Substitutions in a helical minibinder against a Sinirhodobacter nucleotidyltransferase

The binder covers a surface of the Sinirhodobacter nucleotidyltransferase made up of a helix with exposed hydrophobic residues, glycines and glutamates, a neighbouring strand of mixed charge, and the turns beyond it. The 92-residue binder meets this surface with two helices. All structures and binding effects described here are computed, not measured.

Target sequence: MGDVPEKPSQALMQGRHVIRQLVAQHRASNPRVFGSVLRREDGEDSDLDILVDPMPQTTLFDLGGLQEALEEALDVRVDVRTPRDLPERVRYRVLSEAVPV

Starting binder sequence: QEEARRLQERRREARRLRRRRLAEKLNYAALLEAFMAQLRERLKEAEEDDDDDDKTRRSLRRMLRWAERTVTRELRYIEEEEEEEERRRRQQ

Folding the sequences together gives this model.
């Protein structure tokens, strides 16, 4: 299967295993998706919004490197977020709505 | 009497918690800004070295973009929290 995904929802469907592998390799866990991908409102210019749980030893290099590795592997724009990165007013809702990869 | 005292204690604890969370946000923003400074310096070195490959420069730019997005969001959330706190003071 040599298809390049045209949008984030396709990248997610094709790359779930790769996403889980890269997240673990960058000292994070519990990858979930949220945002336009969940509502199937994503387009070719949309980001794949991925939420992860960092470990206590996880560095900013791990998180920035994770986004880089995901973009390289999936060939779509990726926005790596953590629960602390979410604004408090929406954090509960996003965490509740997010769907595991 | 006792109920009013407990309500005031809960209000004081809520204020302490909000201030602690804001301090944590400010510290995270400072860590992100230091990280960005580190990435910018490394990118400058990579751009000056003609032998560095394009993958290294691309990786540094992507990490910098991630850090810039992240700190920009954090600073906006800090501003929103400070505005909400000021609004609470005016209503007292």
């Amino acid at each position: 299967m040599g298809d390049v995904p045209e949008k984030p929802s396709q990248a997610l469907m094709q790359g779930r295993h790769v996403i889980r592998q890269l997240v673990a390799q960058h000292r994070a866990s519990n990858p979930r998706v949220f945002g336009s991908v969940l509502r199937r409102e994503d387009g070719e210019d949309s980001d794949l919004d991925i939420l992860v749980d960092p470990m206590p030893q996880t560095t900013l290099f791990d998180l920035g490197g994770l986004q880089e590795a995901l973009e390289e592997a999936l060939d779509v724009r990726v926005d790596v977020r953590t629960p602390r990165d979410l604004p408090e007013r929406v954090r509960y809702r996003v965490l509740s709505e997010a769907v595991p990869v | 009497q006792e109920e009013a005292r407990r309500l005031q204690e809960r209000r004081r604890e809520a204020r302490r918690l909000r201030r602690r969370r804001l301090a944590e946000k400010l510290n995270y923003a400072a860590l992100l800004e230091a990280f960005m400074a580190q990435l910018r310096e490394r990118l400058k070195e990579a751009e000056e070295d003609d032998d560095d490959d394009d993958k290294t420069r691309r990786s540094l730019r992507r990490m910098l973009r991630w850090a810039e997005r992240t700190v920009t969001r954090e600073l906006r959330y800090i501003e929103e929290e400070e505005e909400e706190e000021e609004r609470r003071r005016r209503q007292q």

At the start, binder Tyr28, Leu32, Phe35, Met63 and Trp66 gather around target Leu60 and Phe61, while arginines along the second binder helix pair with acidic target residues. Each step alters the binder and is compared with the parent, the best design up to that point.

Step 1 combines p.Arg73Lys and p.Glu74Asp, and the variant comes out far behind in the prediction. In the parent's second helix, Arg73 forms a salt bridge with target Asp79 while lying against the like-charged target Arg81, and Glu74 grazes target Arg84. Both substitutions preserve charge, yet the variant cannot be placed reliably on the target, so there are no new contacts to explain the loss.

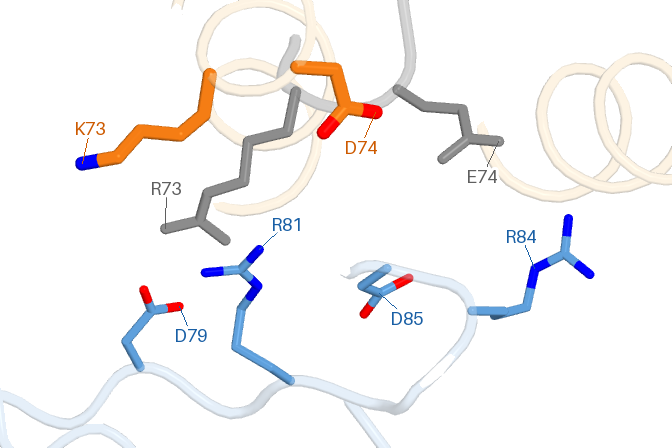
Substitutions p.Arg73Lys and p.Glu74Asp are overlaid on the parent's pose, with old side chains in gray, new ones in orange, and target Asp79, Arg81, Arg84 and Asp85 in blue. Only one of the repeated predictions is pictured each time, with dashes for its possible hydrogen bonds; some don't hold up in repeat predictions, and the text doesn't count them.

Step 2 introduces p.Phe35Pro, p.Arg42Ala and p.Arg73Phe, which together are predicted to impair binding severely. No dependable bound arrangement emerges. Binder Phe35 had covered target Leu60 and Phe61, Arg42 had brushed Phe61, and Arg73 had paired with target Asp79. Proline may also distort the first helix, although its share cannot be separated.

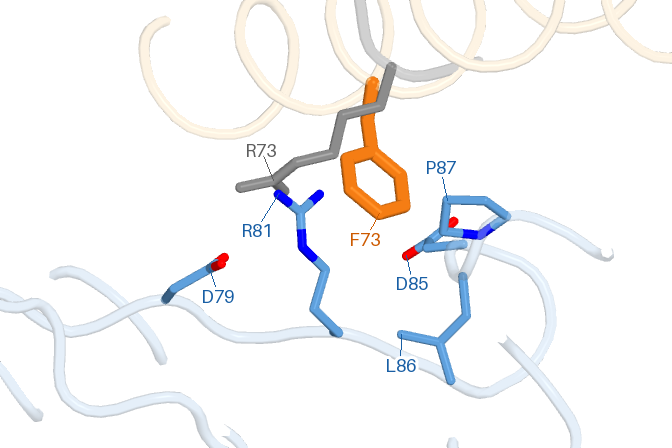
Substitution p.Arg73Phe is shown with target Asp79, Arg81, Asp85, Leu86 and Pro87.

In step 3, p.Tyr28Phe makes the modelled interaction weaker. The ring, on the first helix, still meets target Leu60 but loses its hydrogen bond to target Asp85 and its contact with target Arg84. The hydroxyl probably helps it span the hydrophobic patch and its polar border. Nearby, binder Arg21 replaces Lys25 in a salt bridge with target Glu88.

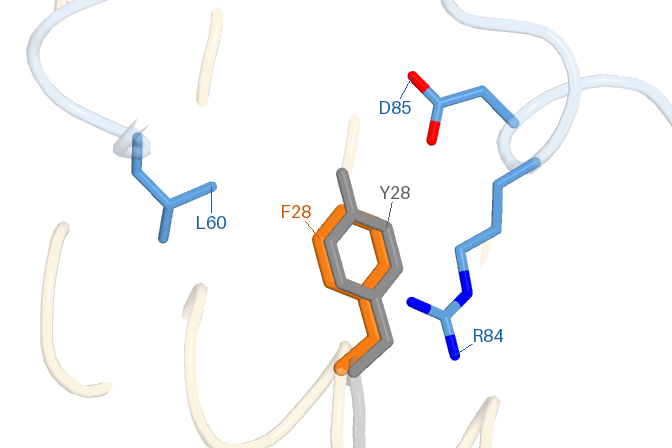
Substitution p.Tyr28Phe is shown with target Leu60, Arg84 and Asp85.

Step 4, p.Ser59Lys, is expected to enhance affinity, and the variant becomes the parent. Both the old and new side chains rest against target Glu68, while binder Tyr77 loses contact with target Leu86. A longer, positive side chain plausibly suits this acidic stretch of the target helix, although no new salt bridge appears.

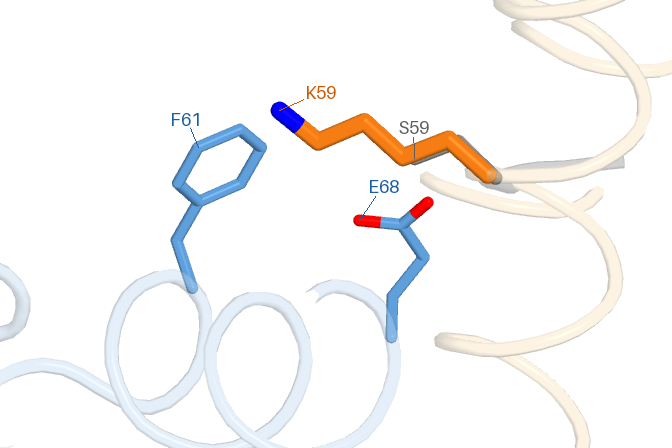
Substitution p.Ser59Lys is shown with target Phe61 and Glu68.

With p.Phe35Val in step 5, the design is much less likely to bind, by the model. Valine still reaches target Leu60 and Phe61, binder Gln38 now meets Phe61, and binder Tyr77 gains a hydrogen bond to the backbone of target Asp85. These contacts do not explain the decline, but valine presumably buries less of the patch than an aromatic ring does.

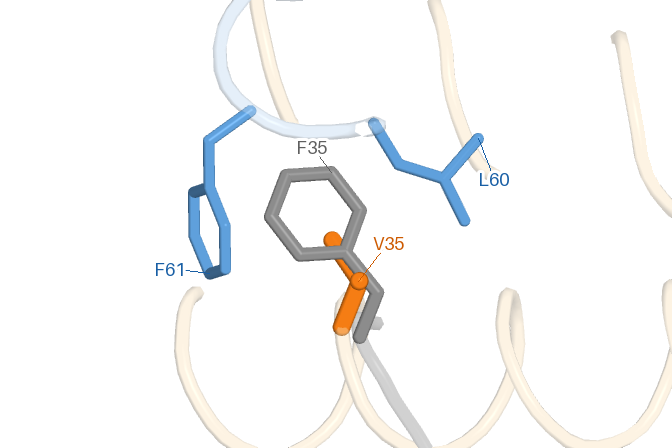
Substitution p.Phe35Val is shown with target Leu60 and Phe61.

Step 6 tests p.Phe35Ala, which also falls far behind in the prediction. The binder no longer adopts a credible position on the target. A methyl group is probably too small to replace the ring over target Leu60 and Phe61, in keeping with the valine result.

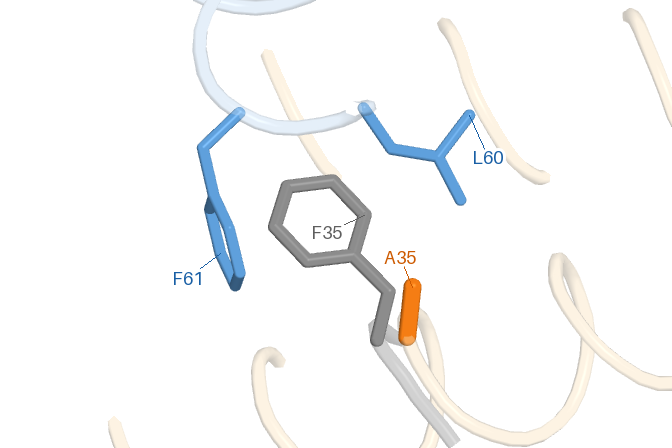
Substitution p.Phe35Ala is shown with target Leu60 and Phe61.

Step 7 joins p.Leu32Asp, p.Arg42Leu and p.Met63Trp, a set expected to reduce affinity sharply. The variant's placement is uncertain. In the parent, Leu32 lies against target Leu60, Met63 fits over target Phe61, Gly64 and Gly65, and Arg42 has no lasting partner. Either a charge beside the hydrophobic patch or a bulky ring in the close fit over the glycines could be responsible.

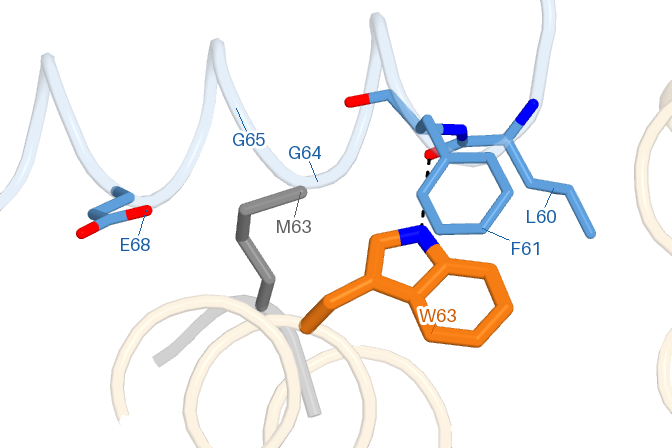
Substitution p.Met63Trp is shown with target Leu60, Phe61, Gly64, Gly65 and Glu68.

Step 8 pairs p.Arg73Ile with p.Glu74His and is predicted to improve binding, so both are carried forward. Ile73 gives up the salt bridge to target Asp79 but stays against target Arg81 without a repelling charge. Whereas Glu74 only skimmed target Arg84 and Asp85, His74 leans on the former and hydrogen-bonds to the latter. Binder Thr70 also gains a hydrogen bond to target Arg81. Either substitution, or both, may account for the gain.

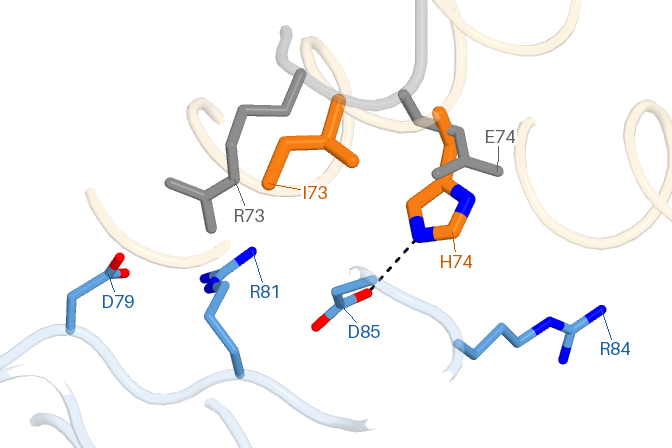
Substitutions p.Arg73Ile and p.Glu74His are shown with target Asp79, Arg81, Arg84 and Asp85.

In step 9, p.Ile73Ser leaves the modelled interaction much weaker. Serine scarcely reaches target Arg81, the hydrogen bond from binder Thr70 disappears, and binder Glu81 comes close to the like-charged target Glu88. Removing the positive charge at position 73 therefore seems insufficient without some nonpolar bulk.

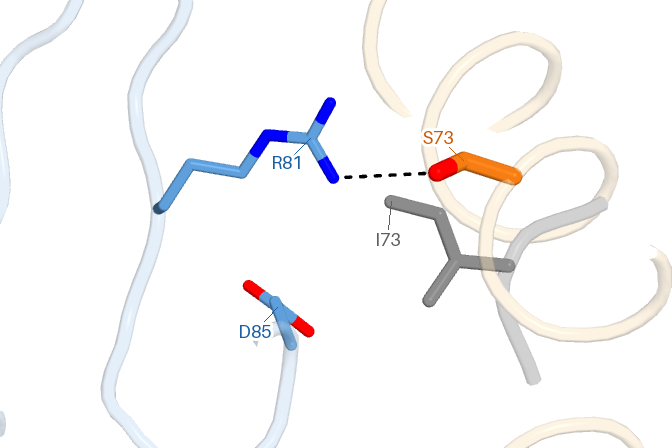
Substitution p.Ile73Ser is shown with target Arg81 and Asp85.

Step 10 brings p.Lys25Gln, p.Arg62Glu and p.Tyr77Arg, and the prediction is about level, so the parent stays. Gln25 loses a marginal contact with target Glu88. Glu62 remains against target Glu68 but exchanges salt bridges to target Glu71 and Glu72 for a like-charge approach to Glu71. Arg77 keeps contact with target Pro87, hydrogen-bonds to the target backbone at Arg84 instead of Asp85 and Leu86, and nears target Arg91. Binder Lys59 gains contact with target Phe61. The contacts leave unclear why the repulsions cost so little.

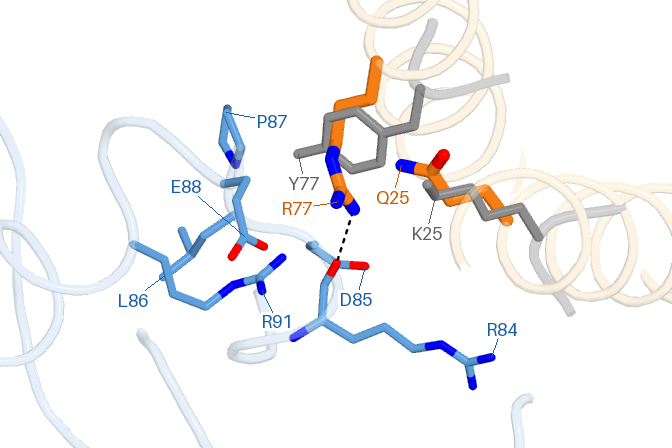
Substitutions p.Tyr77Arg and p.Lys25Gln are shown with target Arg84, Asp85, Leu86, Pro87, Glu88 and Arg91.

Step 11 applies p.Tyr28Glu, p.Leu31Ile and p.Trp66Ile, and by the model the variant is far less likely to bind. No convincing complex forms. The parent's Trp66 spans target Leu60, Leu63, Gly64 and Gln67 and hydrogen-bonds to the backbone of target Val80, a bond that an isoleucine side chain cannot make. Binder Tyr28 and, faintly, Leu31 also meet Leu60. Loss of the aromatic rings is a likely cause, though neither is tested alone here.

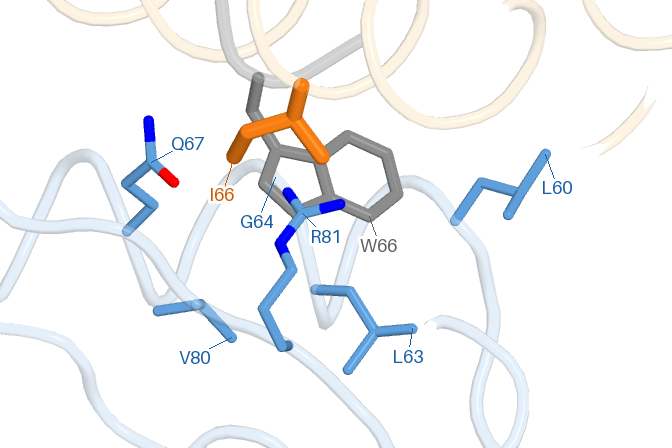
Substitution p.Trp66Ile is overlaid on the parent's pose with target Leu60, Leu63, Gly64, Gln67, Val80 and Arg81.

Step 12, p.Lys55Arg, leaves predicted binding essentially unchanged and is not kept. Neither side chain engages the target consistently from this second-helix position, and the charge stays the same.

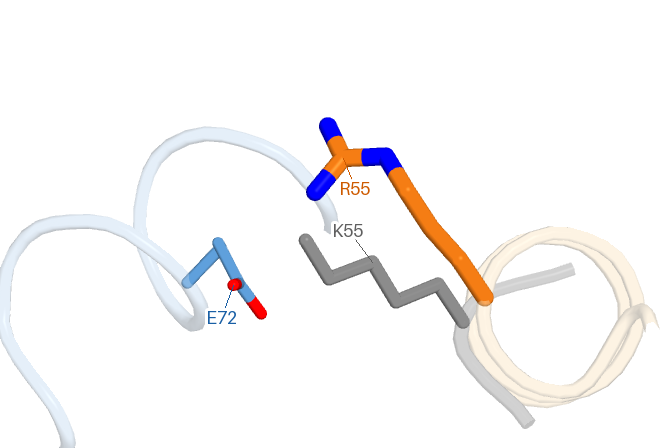
Substitution p.Lys55Arg is shown with target Glu72.

In step 13, p.Leu32Pro is predicted to impair binding greatly. The leucine that met target Leu60 is gone, and the binder has no well-defined pose. Proline lacks the backbone amide hydrogen that a helix relies on, so it may also unsettle binder Tyr28 and Phe35 on the adjacent turns.

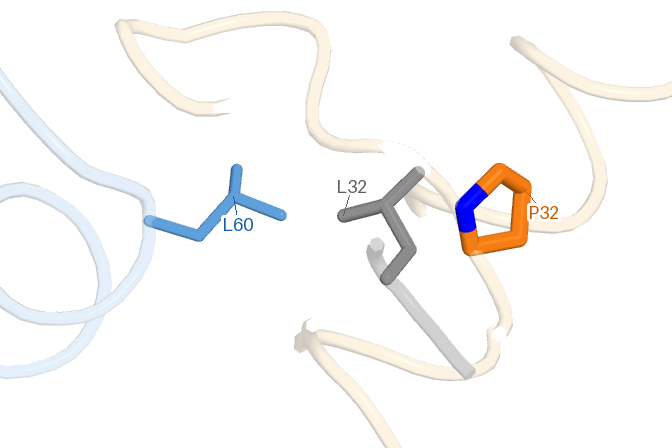
Substitution p.Leu32Pro is shown with target Leu60.

Step 14 combines p.Phe35Trp and p.Arg62His, and the modelled interaction gets far weaker. The variant yields no trustworthy arrangement. Tryptophan may be too large for the place over target Leu60 and Phe61, while the shorter, mostly neutral histidine is unlikely to retain the salt bridges to target Glu71 and Glu72. Step 10 tolerates losing those bridges, which points tentatively to position 35.

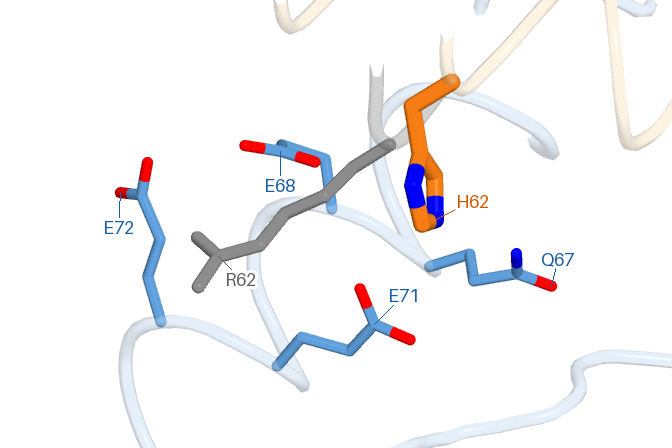
Substitution p.Arg62His is shown with target Gln67, Glu68, Glu71 and Glu72.

Step 15, p.Ile73Lys, comes out behind in the prediction. Lysine restores a salt bridge to target Asp79 but again puts positive charge beside target Arg81. Binder Arg58 loses its bridge to target Glu72, and binder Trp66 and Arg69 lose close packing with target Leu60 and Asp79, respectively. The regained ion pair apparently does not offset these costs.

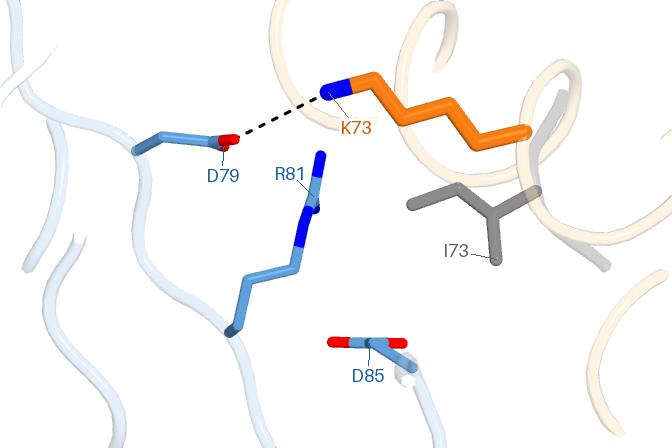
Substitution p.Ile73Lys is shown with target Asp79, Arg81 and Asp85.

Step 16 introduces p.Arg58Ile, p.Arg69Tyr and p.Glu80Arg, which together are expected to reduce affinity. Position 58 loses its salt bridge to target Glu72, and position 69 loses those to target Asp47 and Asp79, with tyrosine only grazing the strand. Arg80 brings like charge near target Arg89. Binder His74 also lets go of target Arg84 and Asp85, and binder Tyr28 trades target Leu60 for a hydrogen bond to Asp85. Poorer charge matching is a plausible shared cause.

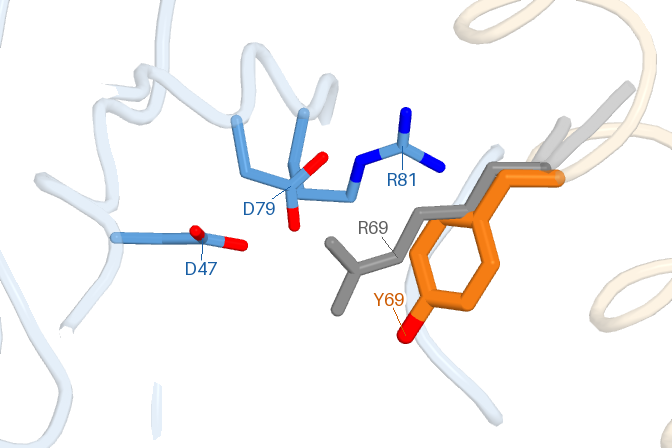
Substitution p.Arg69Tyr is shown with target Asp47, Asp79 and Arg81.

Step 17 makes p.Leu22Ile, p.Arg69Lys and p.Tyr77Gln, and the variant comes out ahead in the prediction and becomes the parent. Lys69 preserves the salt bridges to target Asp47 and Asp79. Gln77 keeps the backbone hydrogen bond to target Asp85 and the contact with target Pro87, but no longer engages target Leu86. Binder position 22 has no stable target contact before or after. The contacts offer no clear reason for the gain, and no single substitution can be credited.

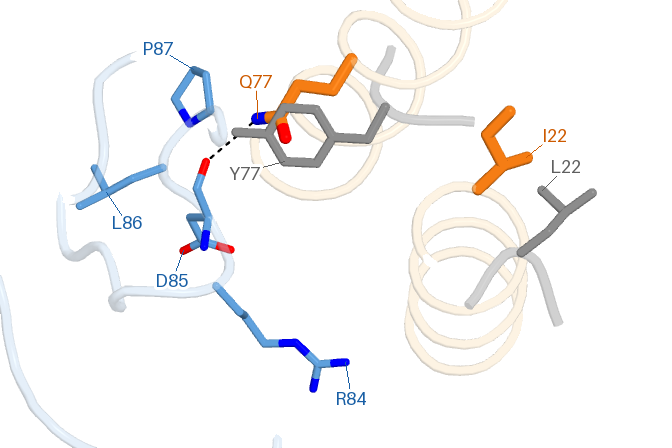
Substitutions p.Tyr77Gln and p.Leu22Ile are shown with target Arg84, Asp85, Leu86 and Pro87.

The best design overall carries p.Leu22Ile, p.Ser59Lys, p.Arg69Lys, p.Arg73Ile, p.Glu74His and p.Tyr77Gln. It is far ahead of the starting design in the prediction, and its interface is modelled with confidence.

Final binder sequence: QEEARRLQERRREARRLRRRRIAEKLNYAALLEAFMAQLRERLKEAEEDDDDDDKTRRKLRRMLRWAEKTVTIHLRQIEEEEEEEERRRRQQ

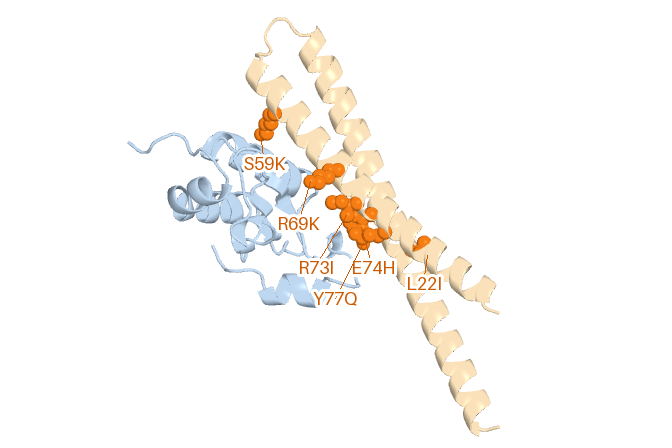
The final complex is shown with the target in pale blue, the binder in pale orange, and side chains that differ from the start as orange spheres.

The predictions favor a binder that covers target Leu60, Phe61 and the adjoining glycines with Tyr28, Leu32, Phe35, Met63 and Trp66. The evidence is most direct for phenylalanine at 35 and tyrosine at 28, whereas positions 63 and 66 change only in combinations. Around this core, they favor positive side chains at binder positions 58, 59 and 69, facing the target's acidic residues. Beside target Arg81 they prefer a sizeable nonpolar residue, Ile73, accompanied by hydrogen-bonding side chains at 74 and 77 near target Asp85. The changes to avoid, by the model, are proline in the contacting part of the first helix, small side chains at 35 or 73, positive charge at 73, and probably added charge or excess bulk in the hydrophobic core.